Mutations at the interface between a minibinder and a putative pre-16S rRNA nuclease

The target was a putative bacterial pre-16S rRNA nuclease: MKIMAVDFGEARTGLAVCDRTEFLASPVGVIQERDFETCVKKVAYAAVKELDVGMVVVGLPKNMDGSLGPRAELCDKFARALRALIPLPVETWDERQTTMQAATYLNEMNVRGAKRKEVIDEVAATIILESYLQYRRNQRSKEKE

The starting binder was a three-helix minibinder of 63 residues: DKEEREVVKRMIKLAKKFYKEGNEKNYRPALNMLRLYQIGKRHDKKLKKRGLKMMQKFLKKLQ

Backbone model:
């Protein structure tokens, strides 16, 4: 199934998608939108009209203790608003360390300066999707056992 | 470019093989290089070339 991942942010929202084989997560882009409702509509349009995905996963940047901080609560609100607008499953996914993981990756690949800032959000969305795809693969393996 | 597409296709095929085999040592680097190429393809010609070059070097090591 094609799955879109969303790294929602108040100013910048990163998007990633996989192909129908659920193997490779690819960056799609960054939506620069500060208006919450407009951002929800833009993401809905991308999911349904542009990419024609089968589901959406929204990252929840929980605190390290597993609690929902203000950012995670905003992302959860985003997921609920998106779910109300589209005829697709919208799931949330625990991504407590995605920004750190994106930064670590960019360091390892020697991506610096302005370019780093330009791409870090869609890298984060790609990491969210990769984590979710690994979960789905593990679930399929357990079901076969 | 045709050569570029072939390198990427080979890397994807190998990454799928490494995953199926449980070969984490080669799966992670393969995935990381593909991601850099994809980011570069969208945003930065230099990053695209870097990702492609890393993939080419990796493929030569496996031969």
């Amino acid at each position: 199934m094609k799955i879109m991942a969303v790294d929602f942010g108040e100013a910048r929202t990163g998007l990633a998608v996989c192909d129908r084989t659920e193997f490779l997560a690819s960056p799609v882009g960054v939506i620069q939108e500060r208006d919450f409702e407009t951002c929800v509509k833009k993401v809905a349009y991308a999911a349904v009209k542009e990419l024609d995905v089968g589901m959406v996963v929204v990252g929840l940047p929980k605190n390290m203790d597993g609690s929902l901080g203000p950012r995670a609560e905003l992302c959860d609100k985003f997921a609920r608003a998106l779910r109300a607008l589209i005829p697709l499953p919208v799931e949330t996914w625990d991504e407590r360390q995605t920004t750190m993981q994106a930064a670590t990756y960019l360091n390892e690949m020697n991506v610096r300066g302005a370019k780093r800032k330009e791409v870090i959000d869609e890298v984060a969305a790609t990491i969210i999707l990769e984590s979710y795809l690994q979960y789905r693969r593990n679930q399929r393996s357990k079901e076969k056992e | 470019d045709k050569e570029e597409r072939e390198v990427v296709k080979r890397m994807i095929k190998l990454a799928k093989k490494f995953y199926k085999e449980g070969n984490e040592k080669n799966y992670r680097p393969a995935l990381n290089m593909l991601r850099l190429y994809q980011i570069g393809k969208r945003h930065d010609k230099k990053l695209k070339k870097r990702g492609l070059k890393m993939m080419q070097k990796f493929l030569k090591k496996l031969q």

On one side of the target site, the loop residues Phe23 and Leu24 led into a strand bearing Ser26, Pro27 and Val28. On the other, helices presented Tyr105, Met109, Val119 and Val123 among charged residues, including Lys115, Glu122 and Glu130. The binder laid helix 1 against the loop, helix 2 across the strand and helices, and helix 3 near target Met109.

All structures were computed, and every verdict on binding came from a predicted score for the interface rather than a measurement. Each mutant was made from, and compared with, the best design so far, called the reference. Mutations were always in the binder.

1. Val8→Phe/Gln38→Met. Val8 in helix 1 had no steady contact with the target, while Gln38 in helix 2 hydrogen-bonded to target Ser26 and lay against Pro27. The mutant was predicted to bind more tightly and became the reference. Met38 gave up the hydrogen bond but covered target Leu24 as well as Ser26 and Pro27, and Phe8 grazed Leu24. Binder Ile39 also reached Pro27, and binder Arg35 gained a hydrogen bond to target Thr126. A flexible nonpolar side chain probably suited this largely nonpolar patch, although neither mutation was tested alone.

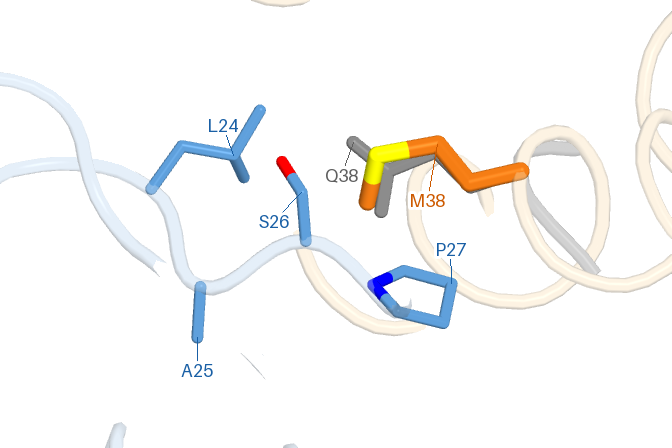
Gln38→Met is shown beside target Leu24, Ser26 and Pro27, with the old side chain gray, the new one orange and target residues blue. Dashes in these pictures mark polar contacts in a single prediction; a bond that most other predictions lack is treated as absent in the text.

2. Asn32→Lys/Lys48→Arg. Asn32 in helix 2 rested on target Tyr105 and hydrogen-bonded to it through its own backbone; Lys48 in helix 3 made no lasting contact. Predicted affinity was about the same, and the reference was kept. Lys32 formed a salt bridge with target Glu108 but lost the backbone bond, while Arg48 remained unengaged. Contacts around target Phe23 and Leu24 were reshuffled, so gains and losses may have cancelled.

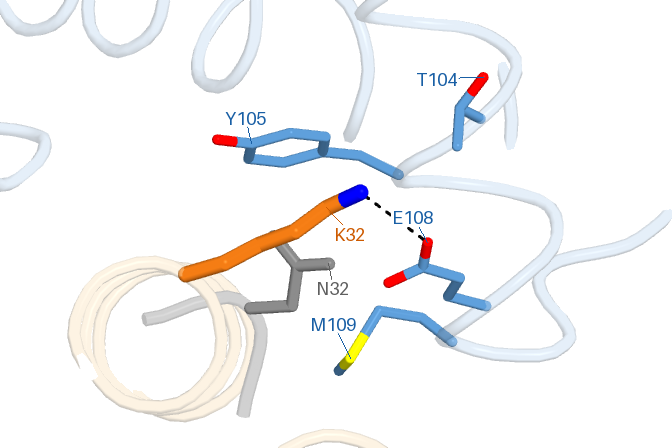
Asn32→Lys is shown with target Tyr105, Glu108 and Met109.

3. Lys16→Tyr/Tyr19→Thr. Both original residues leaned on target Phe23 from helix 1, and Tyr19 also touched and hydrogen-bonded to target Arg137. This pair was expected to hurt and was set aside. Both replacements still met Phe23, and Thr19 touched Arg137 without the hydrogen bond. The cost could have come from the smaller residue at 19 or from the ring at 16.

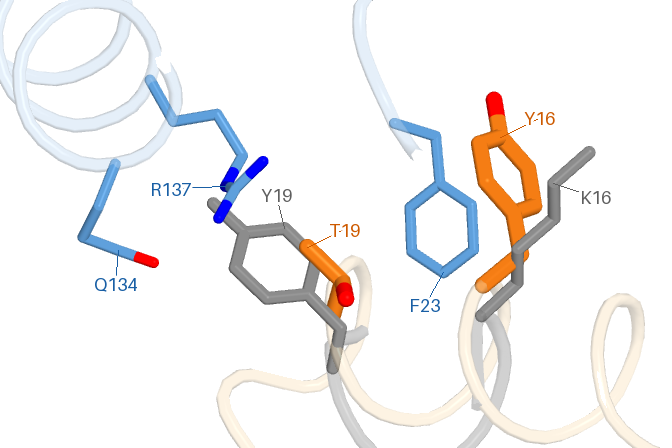
Lys16→Tyr and Tyr19→Thr appear with target Phe23, Gln134 and Arg137.

4. Ala15→Thr/Lys16→Arg. These neighbours in helix 1 both contacted target Phe23. By the score, the mutant was inferior to the reference. Thr15 and Arg16 kept that contact, while binder Arg42 lost its packing against target Glu122. The local contacts did not explain the result, though threonine generally favors a helix less than alanine does.

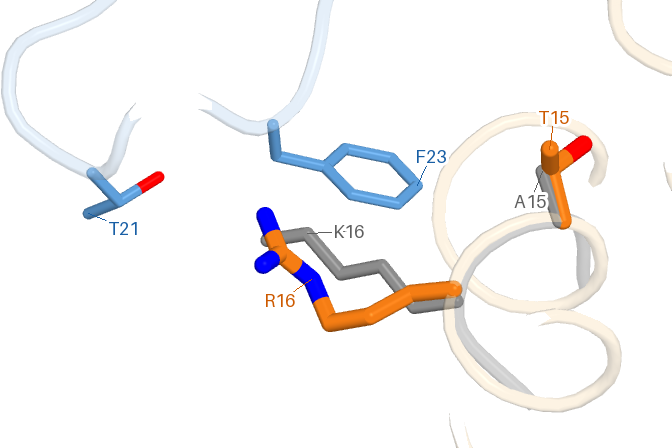
Ala15→Thr and Lys16→Arg are drawn near target Thr21 and Phe23.

5. Phe8→Thr/Asn32→Ile. Phe8 only brushed target Leu24, whereas Asn32 had both packing and a backbone hydrogen bond with target Tyr105. Predicted affinity decreased sharply, and the mutant could not be placed reliably on the target. With no trustworthy contacts to inspect, the cause remained open. Two β-branched side chains may have unsettled their helices, or isoleucine may have fitted poorly beside Tyr105.

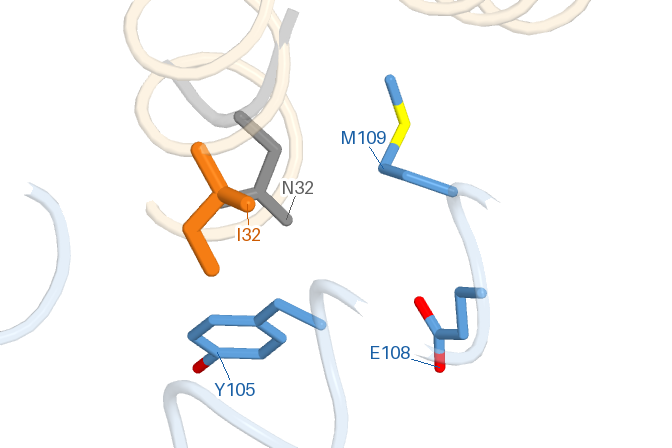
Asn32→Ile is drawn with target Tyr105, Glu108 and Met109.

6. Arg35→His/Leu36→Lys. In the middle of helix 2, Arg35 lay against target Tyr105, hydrogen-bonded to Thr126 and formed a salt bridge with Glu130. Leu36 touched target Met109, and its backbone bonded to Tyr105. The mutant was expected to be a far weaker binder, and its modelled position was uncertain. Histidine, shorter and mostly neutral, probably could not replace the salt bridge, and lysine brought a charge to a nonpolar contact. Either could have been responsible.

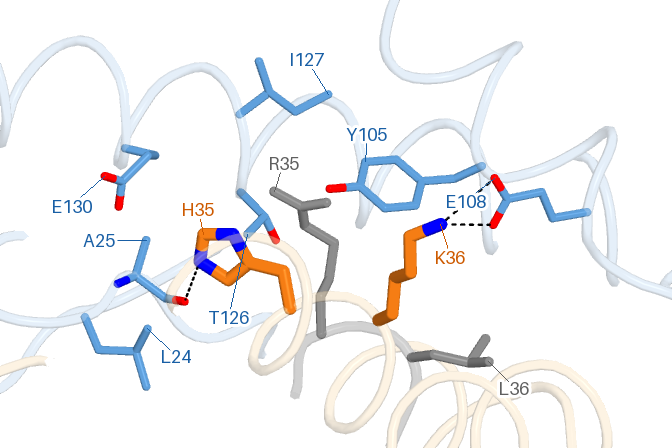
Arg35→His and Leu36→Lys are shown with target Tyr105, Glu108, Thr126 and Glu130.

7. Leu31→Ala/Asp44→Asn. Leu31 in helix 2 lightly touched target Leu24, and Asp44, in the loop after that helix, formed a salt bridge with target Lys115. The mutant was predicted to bind more weakly. Asn44 stayed against Lys115 without the charge pairing, and Ala31 still grazed Leu24. Binder Arg35 shifted from target Tyr105 toward the backbone of Ala25, and binder Ile12 left Leu24. These rearrangements may have mattered as much as the missing salt bridge, or more.

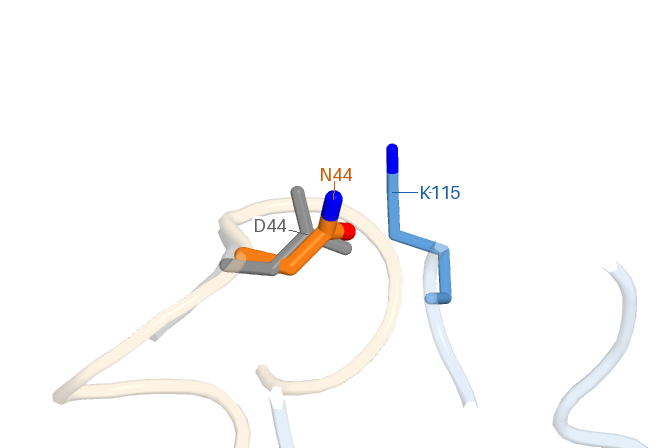
Asp44→Asn appears beside target Lys115.

8. Arg42→Phe/His43→Arg. At the end of helix 2, Arg42 lay over target Pro27 and Val28, hydrogen-bonded to the Val28 backbone and paired with the charge of Glu122. His43 touched target Val119 and hydrogen-bonded to Glu122. The mutant was far inferior by the score, and no dependable binding geometry emerged. Phenylalanine could supply neither of arginine's polar interactions, which plausibly broke a link between the target's strand and helix, although Arg43 may also have contributed.

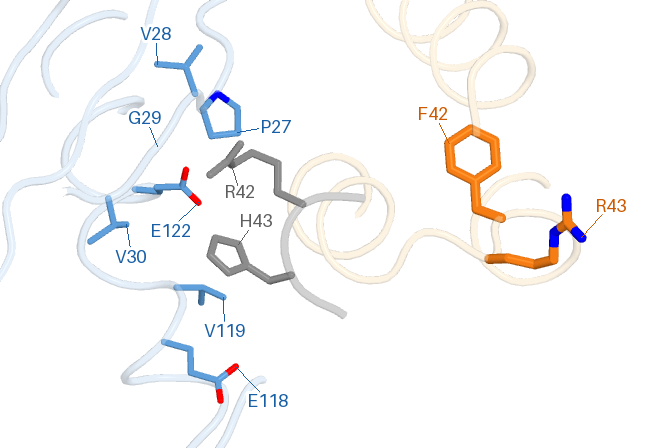
Arg42→Phe and His43→Arg are overlaid on the reference pose, near target Pro27, Val28, Val119 and Glu122.

9. Tyr19→Ala/Arg28→Gln. Tyr19 contacted target Phe23 and hydrogen-bonded to Arg137, while Arg28 in helix 2 just reached target Glu130 and Gln134. The score hardly moved, and the reference stood. Ala19 kept only a faint contact with Phe23, Gln28 had no steady partner, and binder His43 gained a hydrogen bond to target Glu118. The tyrosine's bond to Arg137 thus seemed dispensable, making its loss an unlikely sole explanation for mutant 3.

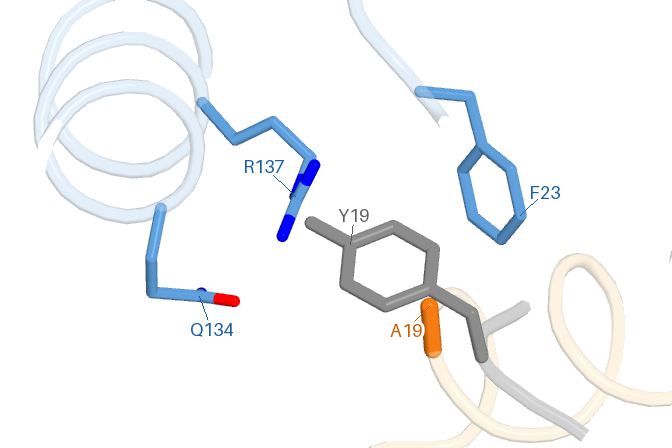
Tyr19→Ala is shown with target Phe23, Gln134 and Arg137.

10. Tyr19→Leu/Asn32→Lys. Tyr19 spanned target Phe23 and Arg137, and Asn32 sat on target Tyr105. Predicted affinity increased, and both mutations were carried into a new reference. Leu19 kept both neighbours without a hydrogen bond, and binder Ile12 now reached Phe23. Lys32 formed a salt bridge with target Glu108 and touched Met109, this time retaining the backbone bond to Tyr105. Because Lys32 had brought no gain in mutant 2, the benefit probably depended on Leu19, alone or in combination with it.

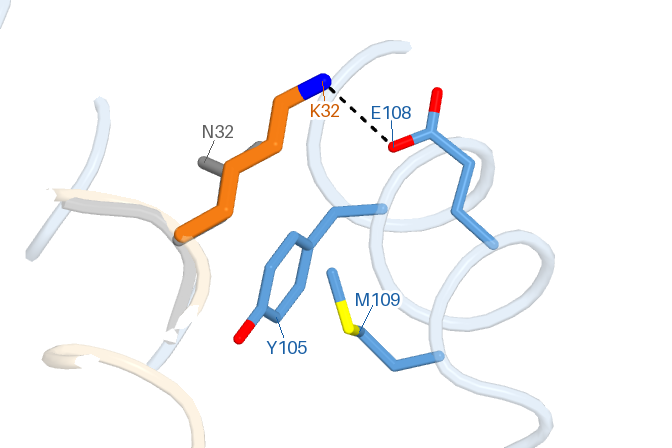
Asn32→Lys appears among target Tyr105, Glu108 and Met109.

11. Ile12→Val/Ala15→Leu. In helix 1, Ile12 touched target Phe23 and Leu24, and Ala15 touched Phe23. The mutant was expected to be a stronger binder and replaced the reference. Val12 and Leu15 both met Phe23. Although Val12 no longer reached Leu24, binder Leu34 now did, and binder Leu31 settled against target Glu130. Moving nonpolar bulk one turn along the helix may have improved the fit around the target loop, but the two contributions could not be separated.

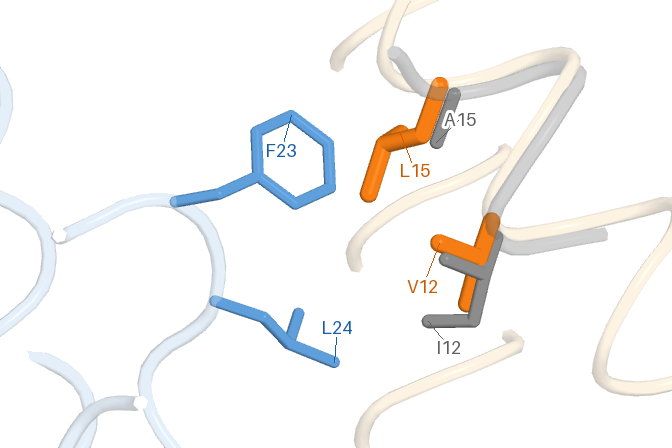
Ile12→Val and Ala15→Leu are drawn with target Phe23 and Leu24.

12. Leu34→Ile/Phe58→Met. Leu34 in helix 2 lay against target Leu24, and Phe58 in helix 3 had no persistent target contact. The pair was expected neither to help nor to hurt and was not retained. Ile34 preserved the contact and Met58 made none, suggesting that either isomer at 34 offered an adequate nonpolar surface.

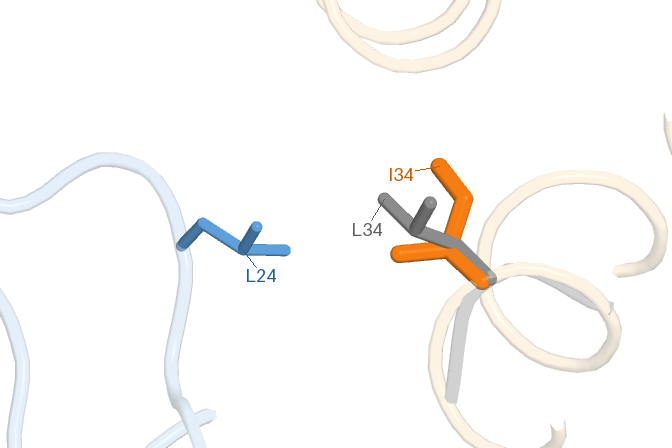
Leu34→Ile is shown next to target Leu24.

13. Lys20→Glu/Asp44→Ser. Lys20 in helix 1 had no steady partner on the target, while Asp44 formed the salt bridge with target Lys115. Predicted binding was essentially unchanged, so the reference remained. Glu20 stayed out of contact, and Ser44 touched Lys115 with no salt bridge. That charge pair seemed to contribute little, which cast some suspicion on Leu31→Ala in mutant 7, although the background and the replacement at 44 differed.

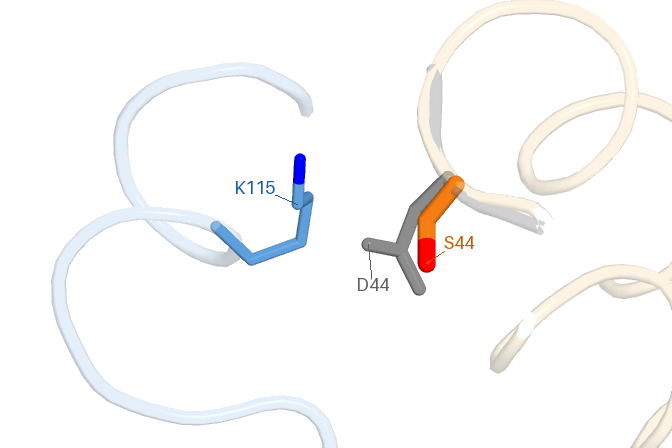
Asp44→Ser is drawn beside target Lys115.

14. Leu31→Asn/Arg35→Val. Leu31 rested on target Glu130. One helical turn away, Arg35 formed a salt bridge with the same glutamate and ran along target Tyr105, Thr126 and Ile127. The mutant was predicted to bind far more weakly. Val35 still touched Tyr105 and Thr126 but lost Ile127 and the salt bridge, and Asn31 only skimmed Tyr105 and Glu130. The backbone bonds from binder Lys32 and Leu36 to Tyr105 also disappeared. The pair apparently lacked the reach and charge needed around Glu130.

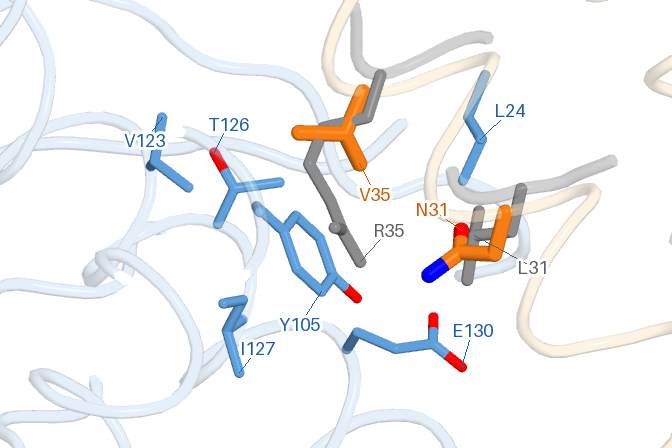
Leu31→Asn and Arg35→Val appear with target Tyr105, Thr126, Ile127 and Glu130.

15. Leu31→Thr/Arg35→Gln. The same two partners of target Glu130 were replaced, this time both by neutral polar residues. A large decrease in predicted affinity followed. Gln35 touched target Thr126 and hydrogen-bonded to the Ala25 backbone, while Thr31 made only glancing contact with Leu24 and Glu130. New hydrogen bonds from binder Tyr27 to target Glu130 and Arg137 did not compensate. Together with mutants 6 and 14, this pointed to a need for a long cationic side chain at 35, although Arg35 was never changed alone.

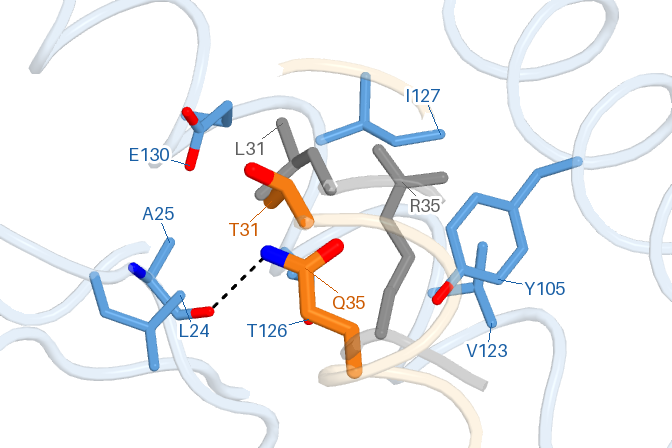
Leu31→Thr and Arg35→Gln are shown with target Leu24, Ala25, Thr126 and Glu130.

16. Val12→Met/Lys16→Trp. Both original residues bordered target Phe23 from helix 1. The mutant was far inferior by the score and had no reliable placement on the target. Two larger side chains may have crowded Phe23. This was consistent with the losses seen when tyrosine or arginine replaced Lys16, though each of those also came with a second mutation.

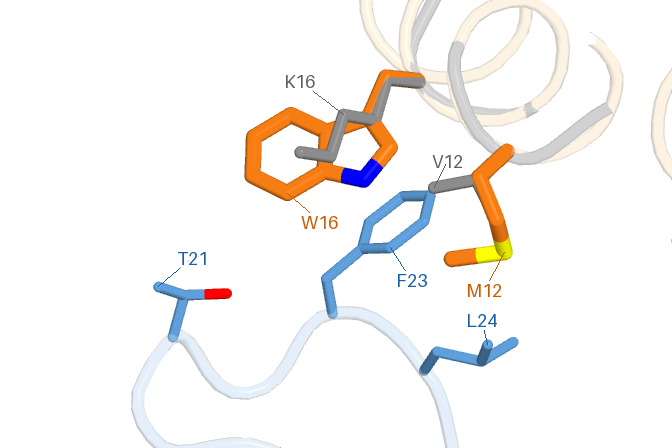
Val12→Met and Lys16→Trp are overlaid on the reference pose, near target Thr21, Phe23 and Leu24.

The best design overall was mutant 11: DKEEREVFKRMVKLLKKFLKEGNEKNYRPALKMLRLYMIGKRHDKKLKKRGLKMMQKFLKKLQ

It carried Val8→Phe/Ile12→Val/Ala15→Leu/Tyr19→Leu/Asn32→Lys/Gln38→Met. It was predicted to bind far more tightly than the starting design, and its interface was modelled with confidence.

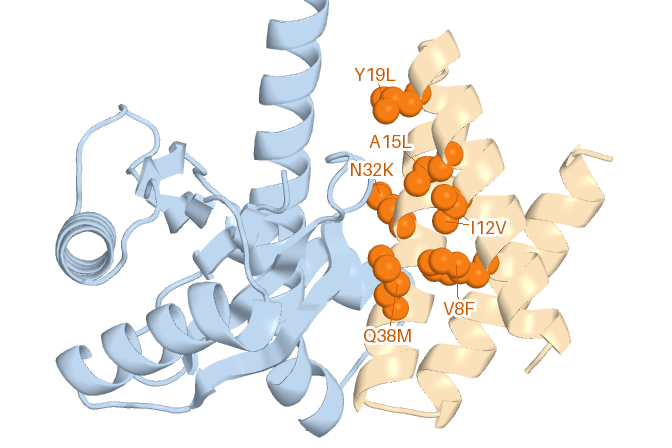
The final complex is shown with the target pale blue, the binder pale orange and the side chains that differ from the start as orange spheres.

The predictions favored a binder whose central helix combined nonpolar packing with long cationic side chains directed at the target's glutamates. Binder Arg35 paired with target Glu130, and binder Arg42, beside His43, linked target Glu122 to the Val28 backbone. Between the arginines, binder Leu36, Met38 and Ile39 covered target Met109, Leu24, Pro27, Val119 and Val123. Lysine at 32 added a salt bridge to target Glu108, though its separate benefit was unproven. In helix 3, binder Leu47, Arg50 and Met54 engaged target Met109 to Val111 but were never varied.

Around target Phe23, the predictions favored aliphatic side chains of moderate size, with valine at binder position 12 and leucine at 15 and 19, alongside the original Lys16. Leucine or isoleucine at 34 served against target Leu24, while the hydrogen bond to target Arg137 and the salt bridge to target Lys115 appeared optional. Within the limits of paired mutations, the changes to avoid were replacing Arg35 or the Arg42 and His43 pair, enlarging residue 16, and making Leu31 smaller or polar. Lysine at 36, threonine at 15, and isoleucine at 32 with threonine at 8 also appeared only in mutants with lower predicted affinity.